Mutating a minibinder against a Bacillaceae glutaredoxin family protein

The target was a glutaredoxin family protein from Bacillaceae.

Target sequence: MKAKEIIVYVSNDCQESRKIMNFLEQLDVMYEKRNISENKAYLTELQRRNIYSTPVVIIDENIILGFQKNKITNLLHYGMLDKNEMG

Starting minibinder sequence: SKAIIRQMKKHREDLAEFVEQGNYDPEDLEDFLATLTQIVKAYAQVNAKAARKMLKKLRKAAKEGVSPEELIALFDEIIRMAEAN

Predicted structure:
Amino acid sequence: MKAKEIIVYVSNDCQESRKIMNFLEQLDVMYEKRNISENKAYLTELQRRNIYSTPVVIIDENIILGFQKNKITNLLHYGMLDKNEMG
Amino acid sequence: SKAIIRQMKKHREDLAEFVEQGNYDPEDLEDFLATLTQIVKAYAQVNAKAARKMLKKLRKAAKEGVSPEELIALFDEIIRMAEAN
């Protein structure tokens, strides 16, 4: 079983953050939630990467801004088949 | 401020890719609009007057809905406004 490292940065009162979490849960995908409203260190992590929005999905080494359903699905699909074909 | 503009451009590229794939709903386009809106709110720390003009355009688009072509054009307009300041 291959484990993917999936991190999702979210914020309170953010419809798009809720959409991402619902989408991943509907797909039965495990992820680590990092809520910038609860811990400002997470906001600092995003800003160091020059990221100025939430939600953000990180799948292994790929960074996705907002809820980009097709991009998330493709990365989850490729990661299960072949990690060398990232792009 | 250059970092913020770079993020607008990267998200614009993501939108263009998304539209090219042809597998999208109006709700998907609203998500791209919402993300750009957050980036513009961050840009307000650099230039509040320009950001207010950008946000007015973004709120109008959110209220009226946007086609894929209109959304790409809006991204380009916002980026041009940011680059001009």

Every structure and binding effect described here was computed rather than measured.

The first mutant, I4V with E27R, was predicted to bind about as tightly as the starting design, which remained the parent. In the binder's first helix, valine lay against target Tyr52 just as isoleucine had, suggesting that the extra carbon was dispensable. Position 27, in the second helix, only grazed target Lys19 with either charge.

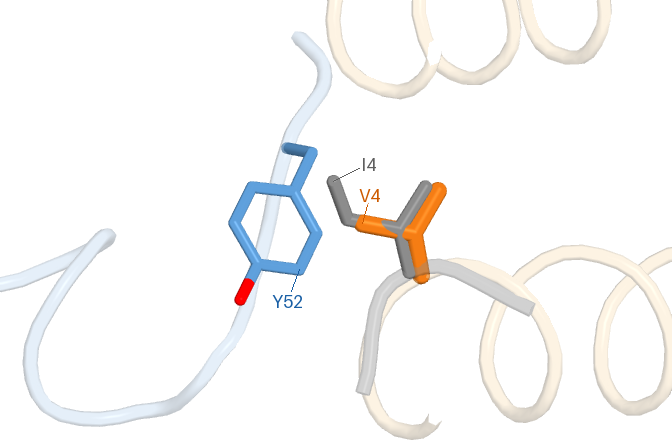
I4V beside target Tyr52, with the old side chain in gray, the new one in orange and the target in blue. Only one of the repeated predictions is pictured each time, with dashes for its possible hydrogen bonds; only those that persist from model to model count as bonds in the text.

Combining D14T with I39N gave a mutant predicted to bind far more weakly. Binder Asp14, in the first helix, had rested against target Gln68, hydrogen-bonded to it and formed a salt bridge with target Lys71. Binder Ile39, in the second helix, had only brushed target Tyr52 and Ser53. The mutant could not be placed reliably on the target. Neutral threonine cannot keep a salt bridge, but replacing a hydrophobic residue with asparagine may also have unsettled the binder's fold.

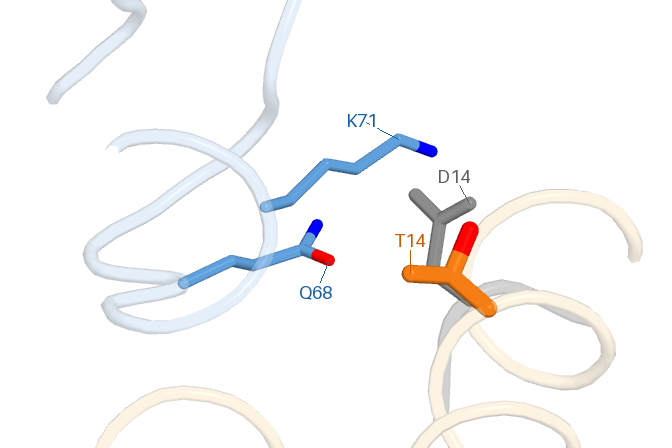
D14T with target Gln68 and Lys71, the mutant overlaid on the parent's pose.

The A3T and Q38T mutant was predicted to bind more weakly. Near the start of the first helix, Thr3 kept alanine's contact with target Asn50 and added a hydrogen bond to target Tyr52. In the second helix, Thr38 still touched target Ser53 but lacked glutamine's hydrogen bond to the backbone of target Thr54. Other contacts rearranged as well. Threonine's branched side chain suits helices poorly, which could have mattered at either site.

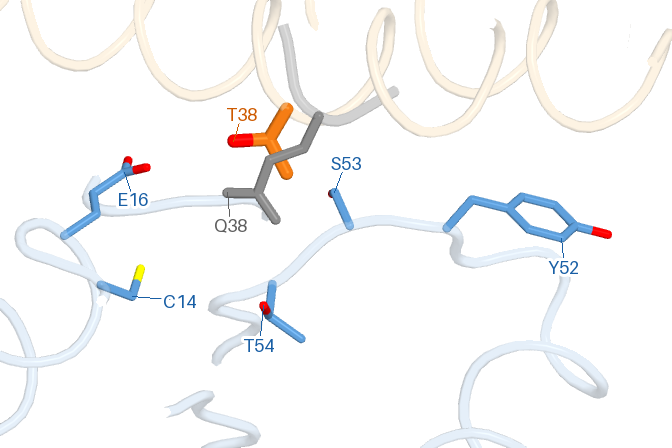
Q38T among target Cys14, Glu16, Tyr52, Ser53 and Thr54.

With Q7E and Q38N, the design was predicted to bind more tightly and became the parent. Binder Gln7, in the first helix, had hydrogen-bonded to the backbone of target Asn50 and Tyr52. Glu7 bonded to the backbone of Tyr52 and Ser53 and to the Ser53 side chain, while staying against target Ile51 and Leu65. A carboxylate is well suited to accepting hydrogen bonds from a loop's backbone amides and a serine hydroxyl. Meanwhile, binder Asn38 gave up target Ser53 and Thr54 for a hydrogen bond to target Glu16, so the gain could not be assigned to one mutation.

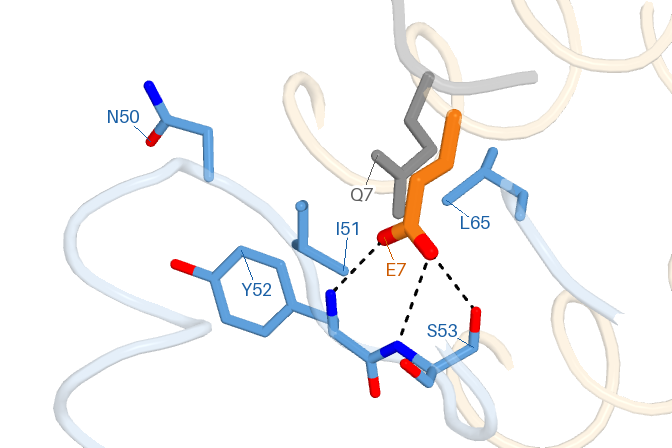
Q7E with target Asn50, Ile51, Tyr52, Ser53 and Leu65.

Adding K9E and K56R produced a mutant predicted to bind more tightly still, and both were carried forward. Neither position, in the first and third helices respectively, made lasting contact with the target before or after. Elsewhere, binder Asn38 gained a hydrogen bond to the backbone of target Thr54, while binder Asp31 came near the similarly charged target Glu16. Any benefit was presumably indirect.

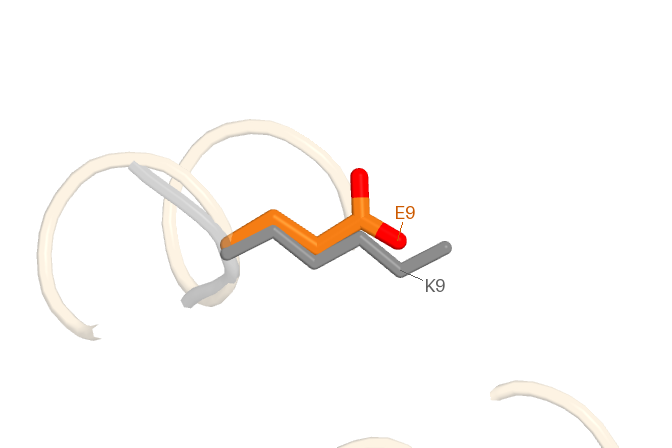
K9E, with no target residue near enough to be drawn.

A34S together with N38Q was predicted to bind far more weakly. In the second helix, Ala34 had rested on target Glu16, whereas serine made no lasting contact. Gln38 touched target Ser53 and hydrogen-bonded to the backbone and side chain of target Thr54. However, the whole binder shifted, drawing its Phe32 off target Gln68 and its Thr35 off target Leu65 and Gly66. The local gains apparently did not repay the lost packing.

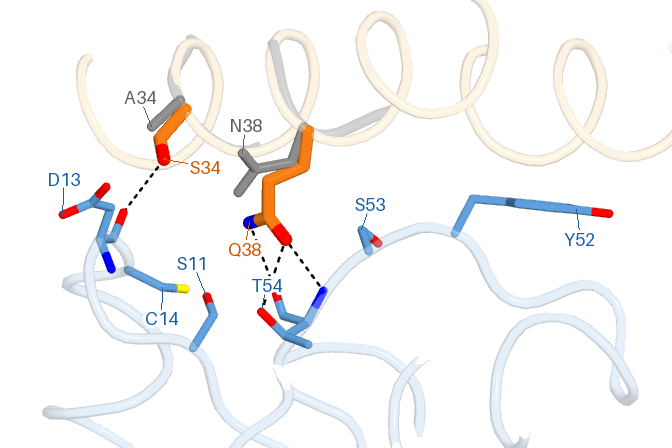
N38Q and A34S near target Cys14, Tyr52, Ser53 and Thr54, the parent overlaid on the mutant's pose.

The N23E and D28T mutant was also predicted to bind far more weakly. Binder Asn23, in the loop between the first two helices, had only skimmed target Asn70, and binder Asp28, in the second helix, had been just within reach of target Lys69 and Asn70. No trustworthy arrangement emerged for the mutant. Such faint contacts did not explain the loss, although the original residues may have helped shape the turn between the helices.

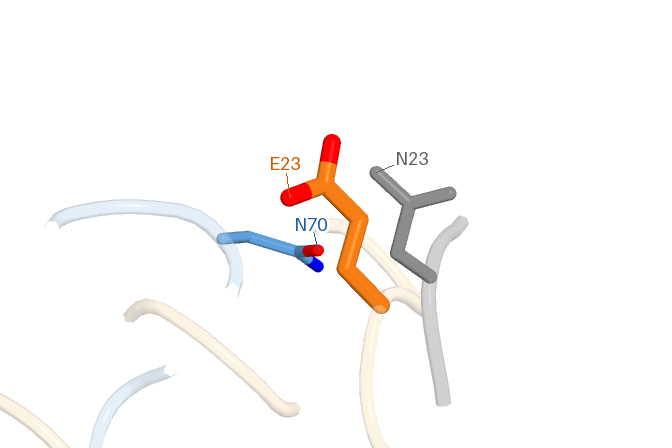
N23E beside target Asn70.

When E7S was paired with D31N, the binder was predicted to bind more weakly. Serine seemed too short to replace Glu7, since the hydrogen bonds to target Tyr52 and Ser53 and the packing against target Ile51 disappeared. In the second helix, Asn31 stayed against target Phe67 and removed the like-charge pairing with target Glu16, but reduced the salt bridge with target Lys19 to a hydrogen bond. New contacts elsewhere, including a salt bridge from binder Glu27 to target Lys69, did not compensate.

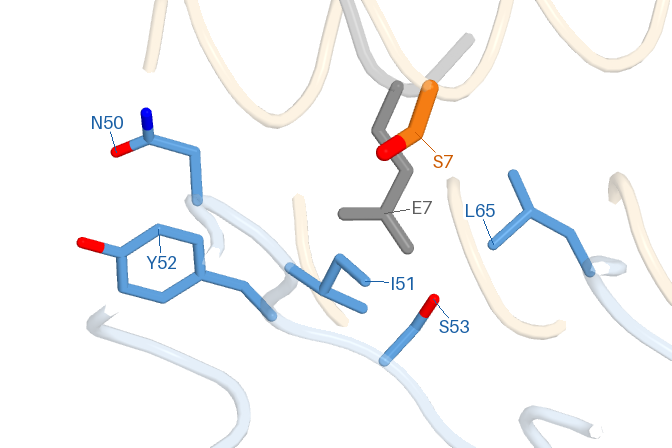
E7S with target Asn50, Ile51, Tyr52, Ser53 and Leu65.

The single mutant P68A was predicted to bind far more weakly. Position 68, in the binder's fourth helix, had no lasting target contact as either residue, and binder Thr35 and Asn38 even gained hydrogen bonds to target Glu16. The interface offered no explanation, though the rigid proline may have supported the binder's own structure.

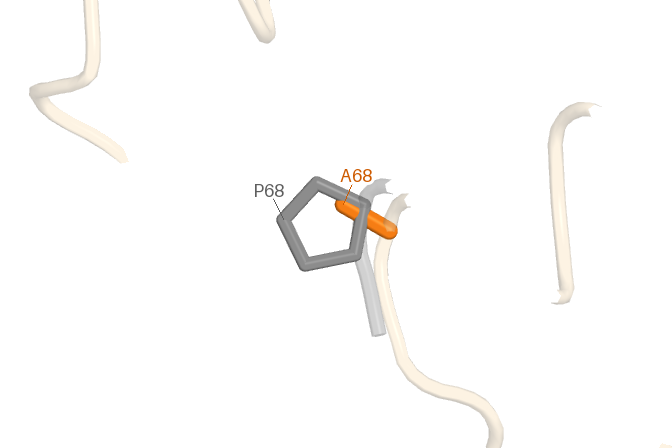
P68A, with no target residue close enough to appear.

D14S with N23T left the binder predicted to bind far more weakly, with no dependable placement on the target. Serine could not reproduce the salt bridge from binder Asp14 to target Lys71, and might not reach target Gln68, whereas binder Asn23 had scarcely met target Asn70. Both replacements of Asp14 had thus fared badly, but so had both replacements of Asn23, and none was tested alone.

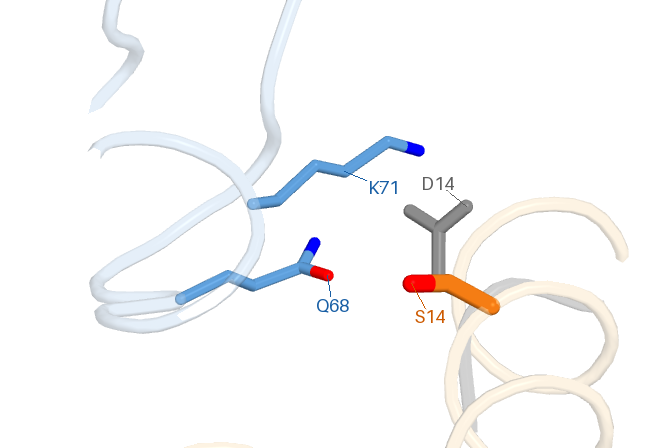
D14S with target Gln68 and Lys71, the mutant overlaid on the parent's pose.

The H11L mutant was predicted to bind more tightly and became the new parent. In the first helix, His11 had only brushed target Leu65 and Gln68, whereas leucine settled against Leu65. A nonpolar side chain probably matched this hydrophobic spot on the target's strand better than a polar ring did. Binder Thr35 and Asn38 also gained hydrogen bonds to target Glu16, and binder Asp31 no longer crowded that negative charge. Here the gain belonged to a single mutation.

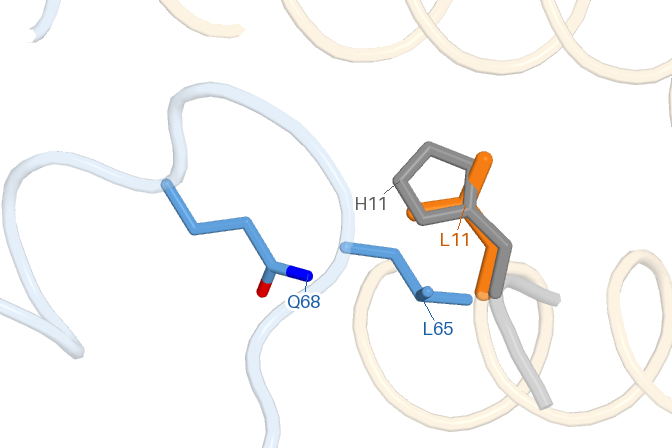
H11L beside target Leu65 and Gln68.

T35H left predicted binding essentially unchanged, so the parent kept threonine. Binder Thr35, in the second helix, had hydrogen-bonded to target Glu16 and lain against target Leu65 and Gly66. Histidine preserved these contacts, added a hydrogen bond to target Ser53 and pressed against target Glu16, Thr54 and Pro55. The cost of burying a larger polar group may have offset the wider contact.

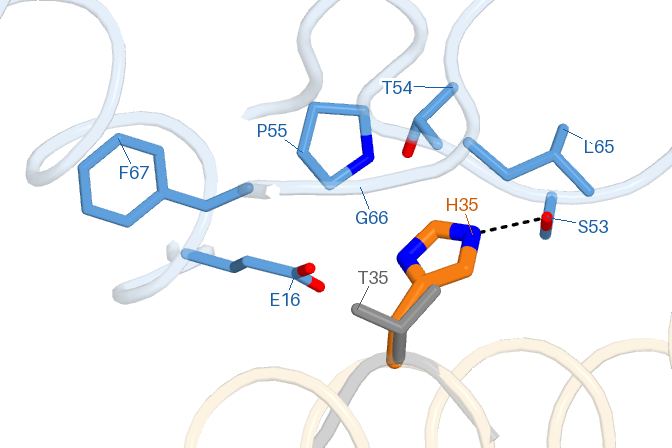
T35H among target Glu16, Ser53, Thr54, Pro55, Leu65, Gly66 and Phe67.

E7Q and N38Q restored the starting glutamines, and this mutant was predicted to bind far more weakly. Binder Gln7 returned to the backbone of target Asn50 and Tyr52, abandoning the hydrogen bonds to target Ser53. Binder Gln38 kept the bond to the backbone of target Thr54 but lost the one to target Glu16, which binder Asp31 again approached. The result reinforced the value of Glu7 and Asn38 as a pair without separating their contributions.

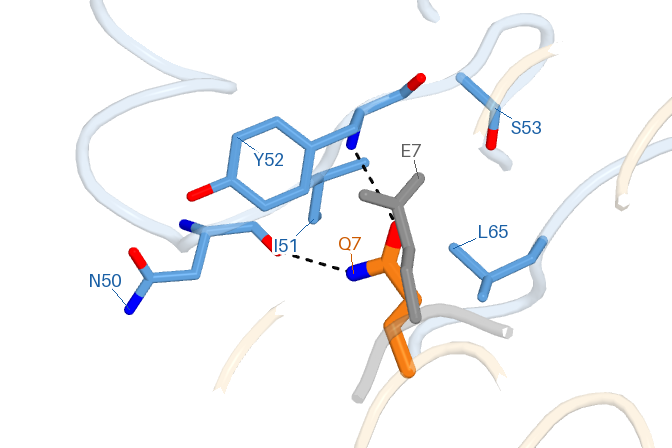
E7Q with target Asn50, Ile51, Tyr52, Ser53 and Leu65.

With A3L, the binder was predicted to bind about as well as the parent, and the mutation was not kept. Leucine touched target Asn50 and Tyr52, as alanine already had. The larger side chain found no new partner at this end of the first helix.

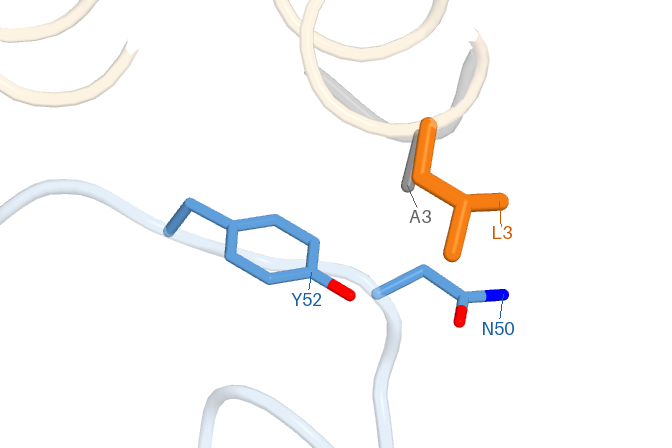
A3L beside target Asn50 and Tyr52.

The D31F and N38E mutant was predicted to bind far more weakly, and its position on the target was uncertain. Phenylalanine removed the charge that had paired binder Asp31 with target Lys19. Glutamate put a negative charge where binder Asn38 had hydrogen-bonded to target Glu16 and the Thr54 backbone, plausibly repelling Glu16. Either change could have been responsible.

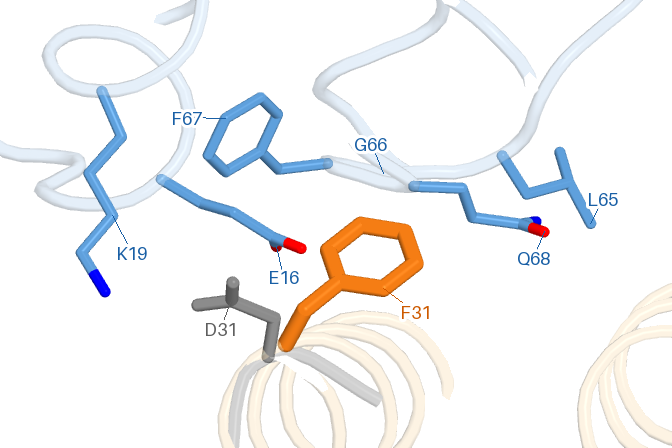
D31F near target Glu16, Lys19 and Phe67, the mutant overlaid on the parent's pose.

K10E alone gave a design predicted to bind far more weakly. Binder Lys10, in the first helix, had lain against target Leu65 and near the positive target Lys71, so reversing its charge might have looked helpful. Yet the mutant had no reliable modelled placement. Lysine's long hydrocarbon stem may have supplied useful packing, or another acid among binder Glu7, Glu9 and Asp14 may have strained the helix.

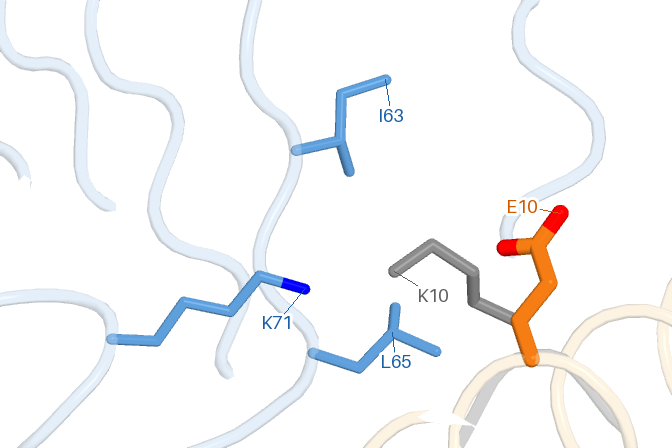
K10E with target Ile63, Leu65 and Lys71, the mutant overlaid on the parent's pose.

The A42L mutant was predicted to bind more weakly. In the second helix, leucine kept alanine's contact with target Tyr52 and also reached target Ser53. However, binder Ala3 came away from target Asn50 and binder Ile4 from Tyr52, suggesting that the added bulk displaced the neighboring helix.

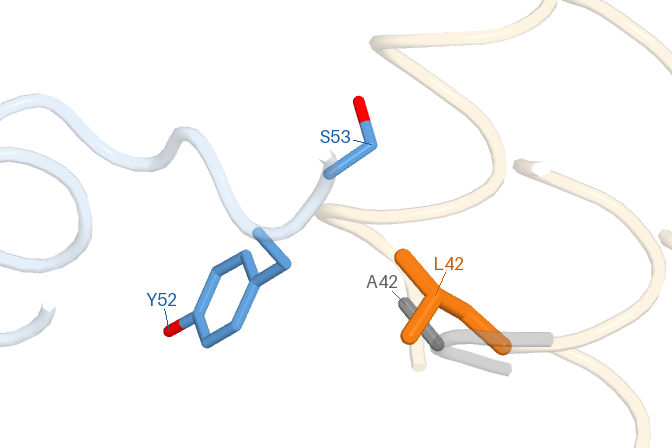
A42L beside target Tyr52 and Ser53.

The best design overall carried Q7E, K9E, H11L, Q38N and K56R. It was predicted to bind far more tightly than the starting design, and its interface was modelled with confidence.

Final minibinder sequence: SKAIIREMEKLREDLAEFVEQGNYDPEDLEDFLATLTNIVKAYAQVNAKAARKMLRKLRKAAKEGVSPEELIALFDEIIRMAEAN

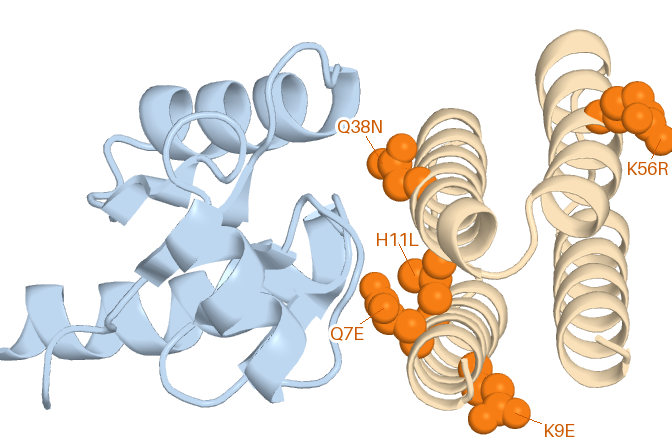
The final complex, with the target in pale blue, the binder in pale orange and the side chains that differ from the start as orange spheres.

Taken together, the predictions favored an interface carried by the binder's first two helices. On the first, they favored glutamate at 7 to hydrogen-bond with the target loop at Tyr52 and Ser53, lysine at 10 and hydrophobic leucine at 11 against target Leu65, and aspartate at 14 facing target Gln68 and Lys71. On the second, they favored aspartate at 31 for target Lys19, a hydrogen-bonding threonine or histidine at 35 for target Glu16, and the short amide of asparagine at 38 between Glu16 and the target Thr54 backbone. The preferences at 7, 14, 31 and 38 rested on paired mutations and were less certain. Binder Phe18 and Phe32 lay against target Asn70 and Gln68, respectively, but were never varied.

Around target Tyr52, modest nonpolar side chains sufficed at binder positions 3 and 4, and alanine was preferred to leucine at 42. The predictions disfavored an acid at 10, the mutants that removed the acids at 7, 14 or 31, and those that lengthened residue 38. They also warned against treating residues with little or no target contact as free to change, since the P68A mutant and those that altered binder Asn23 were predicted to bind far more weakly.